Antibody Fv designs against a Streptomyces Immunity 49 family protein

The target was an Immunity 49 family protein from Streptomyces, possibly a single domain of it.

Target sequence: MSPDQRLLRVLLADDQVAFERALDERLAQHRAGVGENPAPGTLLPLGAIALAALAVQVHGWDLQTRSAYLPASLLKPPAAIGS

Starting Fv, with VH and VL each numbered sequentially: VH: QVQLVQSGAEVKKPGSSVKVSCKASGGNFNEDIIGWVRQAPGQGLEWVGSVLPAPGKPNYARKFQGRVTITADKSSNIAYMELTSLRFEDTAVYYCARYEVGLSVSPDPSFYLYMDVWGQGTTVTVSS VL: QSALTQPPSASGSPGQSVTISCTGTYNDVGDYAVISWYQQHAGKVPKLMIFEVSKRPSGVPDRFSGSKSGNTASLTVSGLQAEDEADYYCSSGDFPLLSWVFGGGTKLTVL

The two are predicted to dock like this:
């Protein structure tokens, strides 16, 4: 199971604290990997970015995670969410 | 490893309601997505709706909107499908199934679903 | 309108190959959706045969293969055996909407 697939499994549960902890760990792993031997196409953690956006969309969470990889607008639910 | 066991067969009159249960064992129910599929005699598979048990958020096929309620009880690991205002054409085998969710990041991030575990089915017969 | 179109029937003789098609539109299941295939013998529960377009679960024979080109997914059954006689359904699901669609099904007959 890939790291992103594992993070997806955590997302499915209704536990924002657990998700954000797993997200922080995933972003740290990415940062460490890029710093040692960067390869083309590995500069952005596209899976983790998609999962953070998905978490906001599915749960309506206001994510507290801060990272240069995560745009600020992605971390908050839309102001007007239809019921 | 994951198993889904459904409630027993039901015989119902038109205009009444039925509630089918689906108990999950093995795995982690809070991370499971449960879908409901029916099959009328001699017909194909028809999606009824799905529920994400942890948030409890369902989605229903348009055909069943207003008549179906799909819920999940995280404490008992049981999902339910209730269908109201029963008609003769609602006679079918009703299955629950667990979705597995995957992420593909190439070429662009996308999420996909497939039903990897199925319950044994519950026959609902609507007759006068 | 979200529909996956399958031929209603297909047939082949033992040892031959048969391909079952599943056609949708970009907006229905699109190239973003991942097709899965289910086998159902008469009176039995459906069984997952192919997921993620071409992957086989453990225990599914390698004579079952899947592919996709454009808006058409294909299930190929090679080395046809009598036990392959069943109904076959393609499907796709959208997450996070949790919407789902099945094709109409194909009855595979082994001659």
């Amino acid at each position: 199971m890939s790291p992103d697939q594992r993070l997806l499994r955590v997302l499915l549960a209704d536990d924002q604290v657990a998700f954000e902890r797993a997200l922080d760990e995933r972003l740290a792993q990415h940062r460490a990997g890029v710093g040692e031997n960067p390869a083309p196409g590995t500069l952005l953690p596209l899976g983790a970015i998609a999962l953070a956006a998905l978490a906001v969309q599915v749960h309506g969470w206001d994510l507290q995670t801060r990272s240069a990889y995560l745009p600020a607008s992605l971390l908050k639910p839309p102001a007007a969410i239809g019921s | 490893q994951v198993q889904l066991v459904q409630s027993g067969a039901e015989v119902k009159k038109p205009g009444s309601s039925v509630k089918v249960s689906c108990k999950a064992s093995g795995g982690n129910f809070n991370e499971d997505i449960i879908g409901w599929v029916r099959q009328a005699p001699g017909q194909g598979l028809e999606w009824v709706g799905s529920v994400l048990p942890a948030p409890g958020k369902p989605n229903y096929a348009r055909k069943f909107q207003g008549r179906v309620t799909i819920t999940a009880d995280k404490s008992s690991n049981i999902a339910y499908m209730e269908l109201t205002s029963l008609r003769f054409e609602d006679t079918a085998v009703y299955y629950c199934a667990r979705y597995e969710v995957g992420l593909s990041v190439s070429p662009d991030p996308s999420f996909y679903l497939y039903m990897d575990v199925w319950g044994q089915g519950t026959t609902v017969t609507v007759s006068s | 309108q979200s529909a996956l179109t399958q031929p209603p029937s297909a047939s082949g003789s033992p040892g031959q190959s048969v391909t079952i098609s599943c056609t949708g539109t970009y907006n229905d299941v699109g190239d973003y959706a991942v097709i899965s295939w289910y086998q159902q013998h008469a009176g039995k529960v459906p069984k997952l045969m192919i997921f993620e377009v071409s992957k086989r679960p453990s225990g599914v024979p390698d004579r079952f293969s899947g592919s996709k080109s454009g808006n058409t997914a294909s299930l190929t059954v090679s080395g046809l055996q009598a036990e392959d006689e069943a109904d076959y359904y393609c499907s796709s699901g959208d997450f996070p909407l949790l919407s789902w669609v099945f094709g109409g099904g194909t009855k595979l007959t082994v001659l």

All structures and effects on binding here are a model's best guesses, and none was measured.

The first design tested VH N30→F and was predicted to bind more weakly than its parent, the starting Fv. N30, in CDR-H1, had only grazed target L12 and A13. The phenylalanine could not be placed with confidence, so the contacts did not explain the decline. The mutation was dropped.

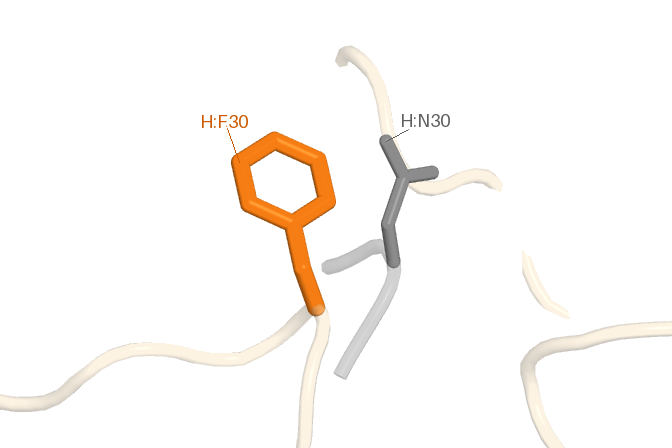
VH N30→F, with no target residue near enough to draw; close-ups show old side chains in gray, new ones in orange and target residues in blue. Each close-up shows one of several predicted models, with close polar atoms joined by dashes; only those that persist from model to model count as bonds in the text.

For the VH A54→G design, predicted binding improved greatly. A54, in CDR-H2, had rested against target D14, whereas the glycine only brushed target L12, A13 and D14. Meanwhile VH I33 gained contact with target L12, and VH P55 with target D14. Removing the methyl group may have let the neighboring residues settle closer to the target. This design became the parent.

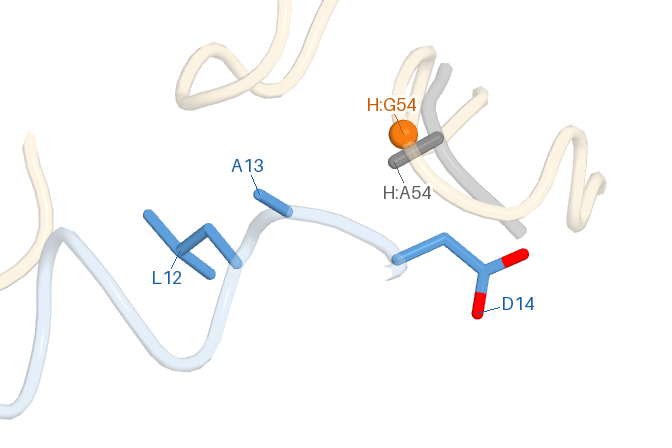
VH A54→G with target L12, A13 and D14.

VH L103→I and VH P109→V were modeled together in CDR-H3 and appeared to enhance binding. L103 had lain against target G47 and L51. The isoleucine kept L51, reached target D4 and L8, and made a backbone hydrogen bond to target Q5. At 109, the proline had touched target A50, and the valine added target L46. VL F95 also picked up target L8, while VH P55 lost target D14 and VH F111 lost target A50. Both branched side chains plausibly suited this leucine-rich helical surface, though neither could be credited alone. Both were carried forward in the new parent.

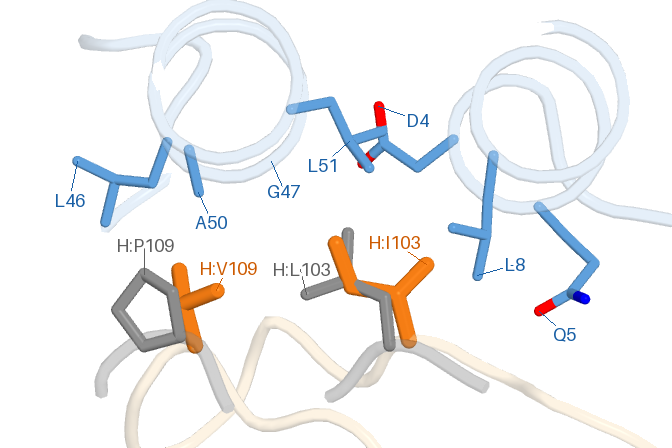
VH L103→I and P109→V with target D4, Q5, L8, L46, G47, A50 and L51.

With VH G102→W and VH I103→N, the modeled complex weakened. G102 had scarcely reached target Q5 and L8, and the tryptophan now leaned on Q5. The asparagine kept the backbone hydrogen bond to target Q5 and the contact with L8, but gave up target D4 and L51. VH P55 regained target D14. Putting a polar amide among leucines was a likely cost, although the two effects could not be separated. Neither mutation was kept.

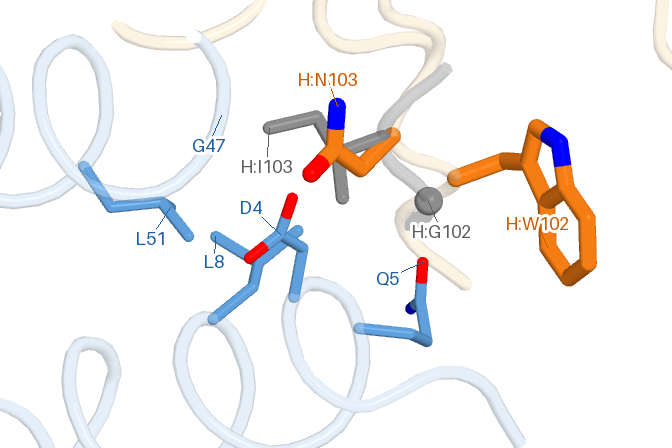
VH G102→W and I103→N with target D4, Q5, L8, G47 and L51.

The design with VH I33→V was predicted to bind about as strongly as the parent. I33, in CDR-H1, had sat against target L12, which the shorter valine only just reached, and VH P55 again met target D14. Either the extra methyl group of isoleucine mattered little or the new contact offset its loss. The parent kept I33.

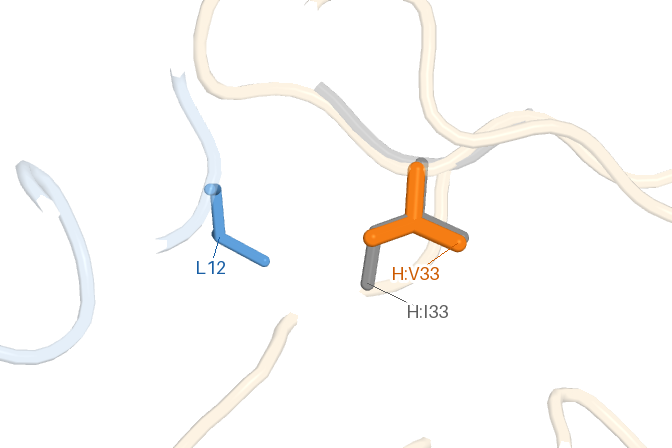
VH I33→V with target L12.

For the design combining VH I33→W and VL F95→M, binding probably deteriorated. The tryptophan touched target L12 as the isoleucine had. F95, in CDR-L3, had spanned target L8, L12 and L54, but the methionine held only L54. VH E31, VH V109 and VL P96 lost their contacts with target R9, A50 and L54, respectively. In exchange, VH F111 reached target A50 and VL P96 made a backbone hydrogen bond to target Q57. A flexible methionine may have covered the leucines less well than a broad ring, or the tryptophan may have displaced its neighbors. The pair was discarded.

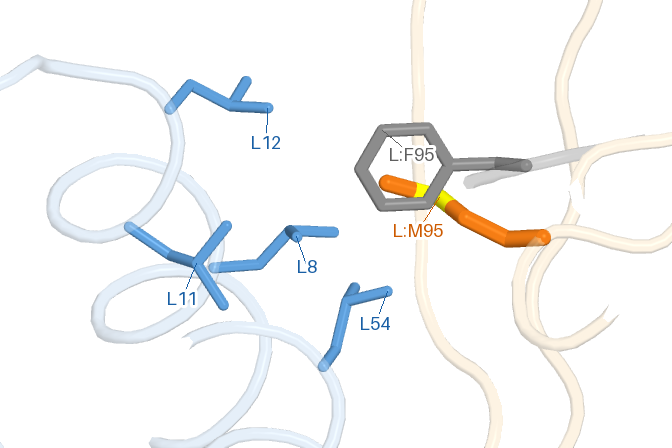
VL F95→M with target L8, L11, L12 and L54.

VH V109→F appeared in the model to impair binding severely. The valine had fitted against target L46 and A50, while the phenylalanine left L46 and lay over target G47 and A50. Since the smaller proline and valine had both been accommodated, the ring was probably too bulky for this spot on the helix. V109 stayed.

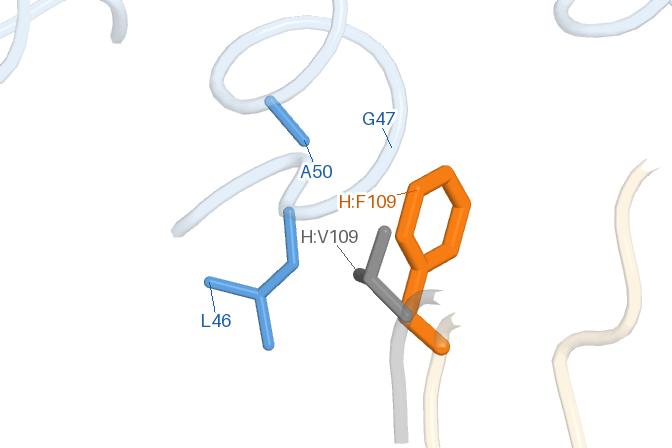
VH V109→F with target L46, G47 and A50.

After VH V101→P, the complex was predicted to hold about as well as before. V101, in CDR-H3, had touched target L8 and L12 and made a backbone hydrogen bond to target Q5. Proline, which has no backbone NH, kept both leucine contacts but lost that bond. Elsewhere VH K57 hydrogen-bonded to the backbone of target V58, VH P55 met target D14, and VH F111 met target A50. These gains may have balanced the loss. The parent was unchanged.

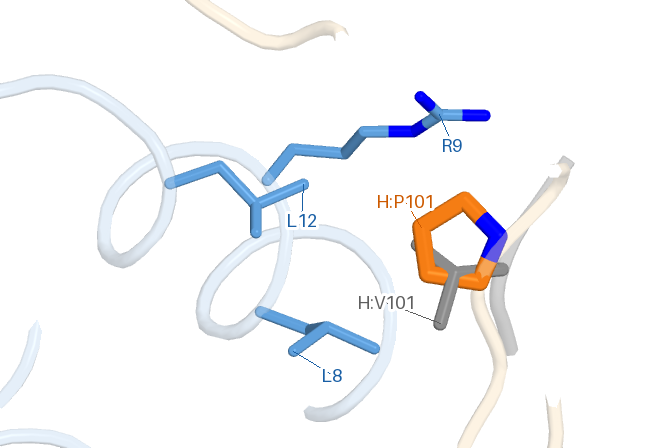
VH V101→P with target L8, R9 and L12.

The design carrying VH V101→T was also expected to bind about as strongly as the parent. Threonine, similar to valine in shape but more polar, kept the backbone bond to target Q5 and lost the contacts with target L8 and L12. VH P55, VH F111 and VL P96 gained contacts with target D14, A50 and Q57, respectively. Taken with the proline result, this suggested that position 101 could give up either the bond or the leucine contacts at little net cost. V101 was retained.

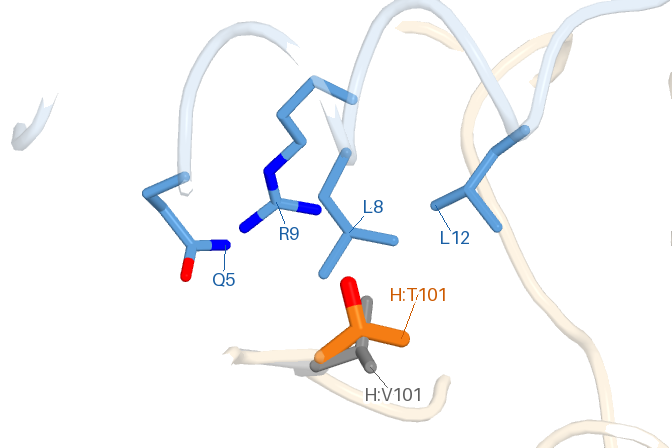
VH V101→T with target Q5, L8, R9 and L12.

For the VH G54→I design, predicted binding fell sharply. The glycine had skimmed target L12, A13 and D14, whereas the isoleucine pressed against target L12, V58 and H59 in a changed pose. VH F111 also gained target A50. The added contacts did not translate into a better prediction. With glycine favored over both alanine and isoleucine, this position seemed to need either free space or the backbone flexibility of glycine. G54 stayed.

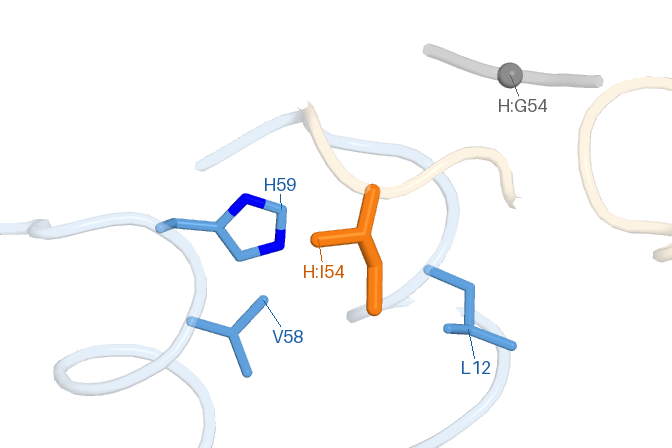
VH G54→I with target L12, V58 and H59, the old binder laid onto the new pose.

VH G102→R was modeled next and appeared to strengthen binding. Where the glycine had made only faint contact with target Q5 and L8, the arginine lay against Q5, and VL P96 gained contact with target V58. No salt bridge appeared, so the benefit may have come from a long, flexible side chain covering the polar edge of the site. The tryptophan tried earlier had also reached Q5, but its effect was confounded by VH I103→N. The arginine design became the parent.

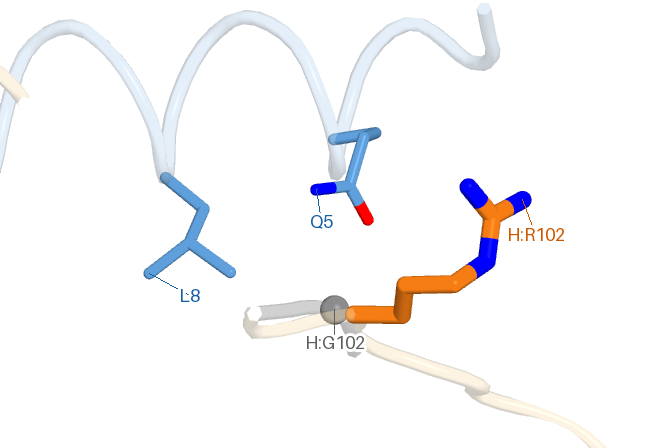
VH G102→R with target Q5 and L8.

Owing to the combination of VH I33→F and VH R102→H, the predicted complex weakened. The phenylalanine lost the isoleucine's contact with target L12 and found no consistent replacement. The histidine still touched target Q5, as the arginine had, but VL P96 lost target V58. Both designs with an aromatic residue at 33 had now fared worse, hinting at a preference for a compact side chain, though each carried a second mutation. Neither change was adopted.

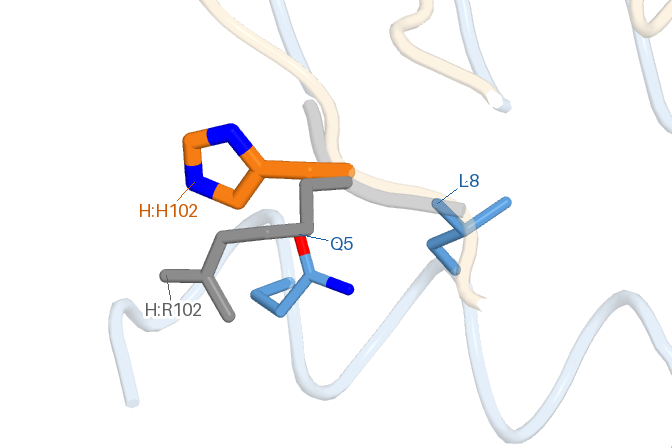
VH R102→H with target Q5 and L8.

The design with VH P55→S was predicted to bind more weakly than the parent. In this parent, P55 of CDR-H2 rested on target H59, and the serine lay against target D14 instead. VH R98 also came close to target R9, bringing two positive charges together. Losing the rigid proline may have shifted the loop, and the repulsion may have added to the cost. P55 was kept.

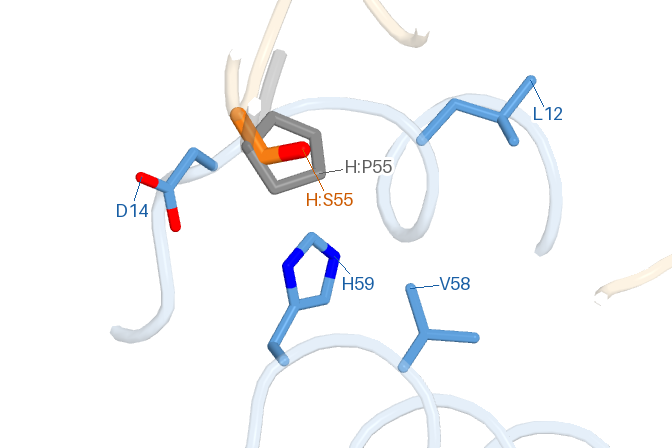
VH P55→S with target L12, D14, V58 and H59.

For the VH L113→I design, binding probably remained about the same. Neither side chain at this CDR-H3 position made a lasting contact with the target, consistent with a conservative swap having little effect. The parent kept L113.

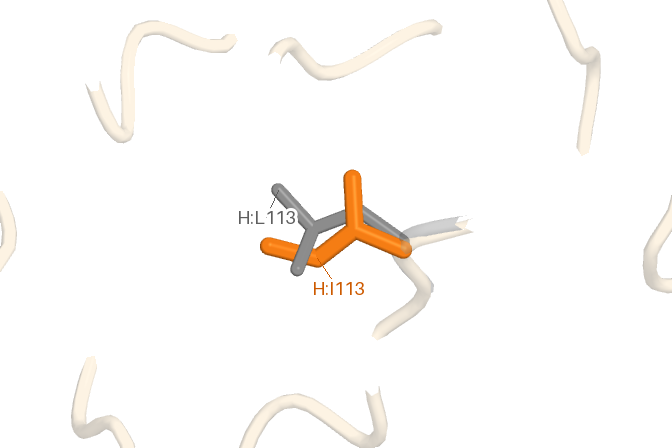
VH L113→I, with no target residue near enough to draw.

In the model, VH I103→Q appeared to impair binding. The isoleucine had touched target D4, Q5, L8 and L51 and made a backbone hydrogen bond to Q5. The glutamine kept only L51 of these and moved toward target G47, touching it and hydrogen-bonding to its backbone. VL F95 lost target L8 as well. The new bond evidently did not repay the lost contacts, which agreed with the asparagine design in suggesting that position 103 needed a hydrophobic side chain. I103 stayed.

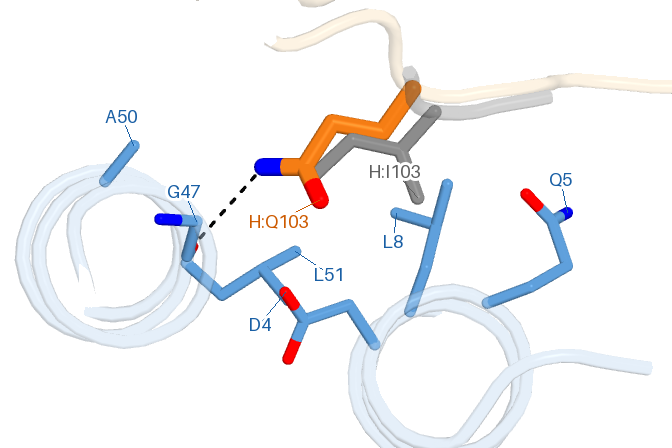
VH I103→Q with target D4, Q5, L8, G47, A50 and L51.

With VH P55→S and VH S110→V together, the complex was predicted to weaken. The serine at 55 again traded target H59 for target D14. At 110, in CDR-H3, neither serine nor valine engaged the target consistently. Because P55→S had been unfavorable alone, it probably accounted for the decline, and the valine did not rescue it. Both mutations were dropped.

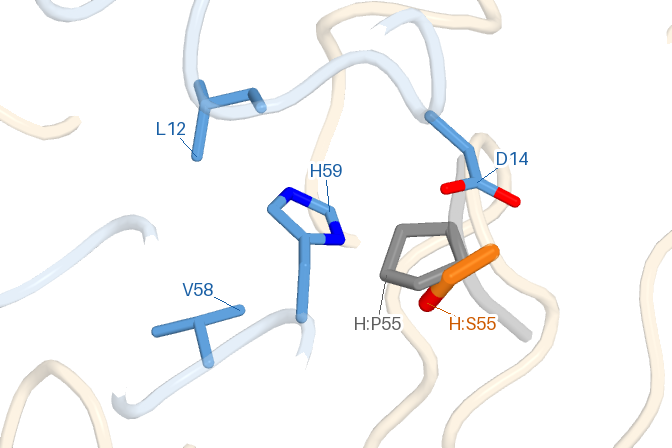
VH P55→S with target L12, D14, V58 and H59.

The best design overall carried VH A54→G, G102→R, L103→I and P109→V, with VL unchanged. It was predicted to bind far better than the starting Fv, although its interface was modeled with only moderate confidence.

Final Fv: VH: QVQLVQSGAEVKKPGSSVKVSCKASGGNFNEDIIGWVRQAPGQGLEWVGSVLPGPGKPNYARKFQGRVTITADKSSNIAYMELTSLRFEDTAVYYCARYEVRISVSPDVSFYLYMDVWGQGTTVTVSS VL: QSALTQPPSASGSPGQSVTISCTGTYNDVGDYAVISWYQQHAGKVPKLMIFEVSKRPSGVPDRFSGSKSGNTASLTVSGLQAEDEADYYCSSGDFPLLSWVFGGGTKLTVL

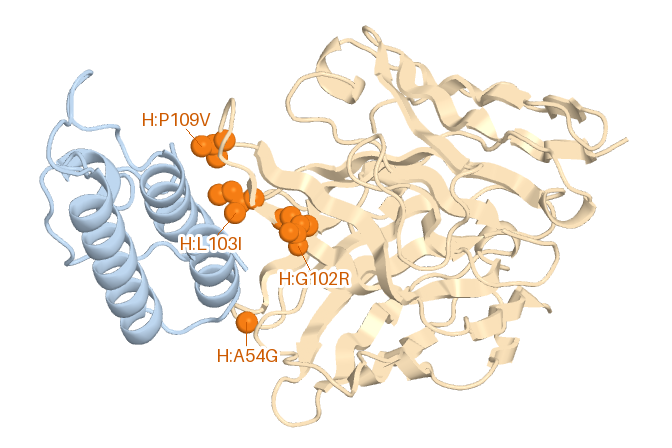
The whole final complex, with the target in pale blue, the Fv in pale orange and side chains that differ from the start as orange spheres.

Overall, the predictions favored hydrophobic cover over the target's helical leucines, L8, L12, L46, L51 and L54. VH I103, VH F111 and VL F95 carried the center of that interface, with branched aliphatic character preferred at 103 and aromatic rings retained at the other two. Compact hydrophobic residues suited the flanks: valine at VH 109 against target L46 and A50, and isoleucine or valine at VH 33 near target L12. Around the rim, the predictions favored arginine at VH 102 beside target Q5, glycine at VH 54, and proline at VH 55 against target H59. VH E31 on target R9, VH K57 at the backbone of target V58, and VL P96 on target L54 and V58 completed the site, while VH 101 tolerated valine, proline or threonine.

The predictions argued most strongly against a large side chain at VH 54 or VH 109. They also disfavored a polar amide at VH 103, serine at VH 55 and phenylalanine at VH 30. Aromatics at VH 33 and methionine at VL 95 looked unpromising too, but were only seen in paired mutations.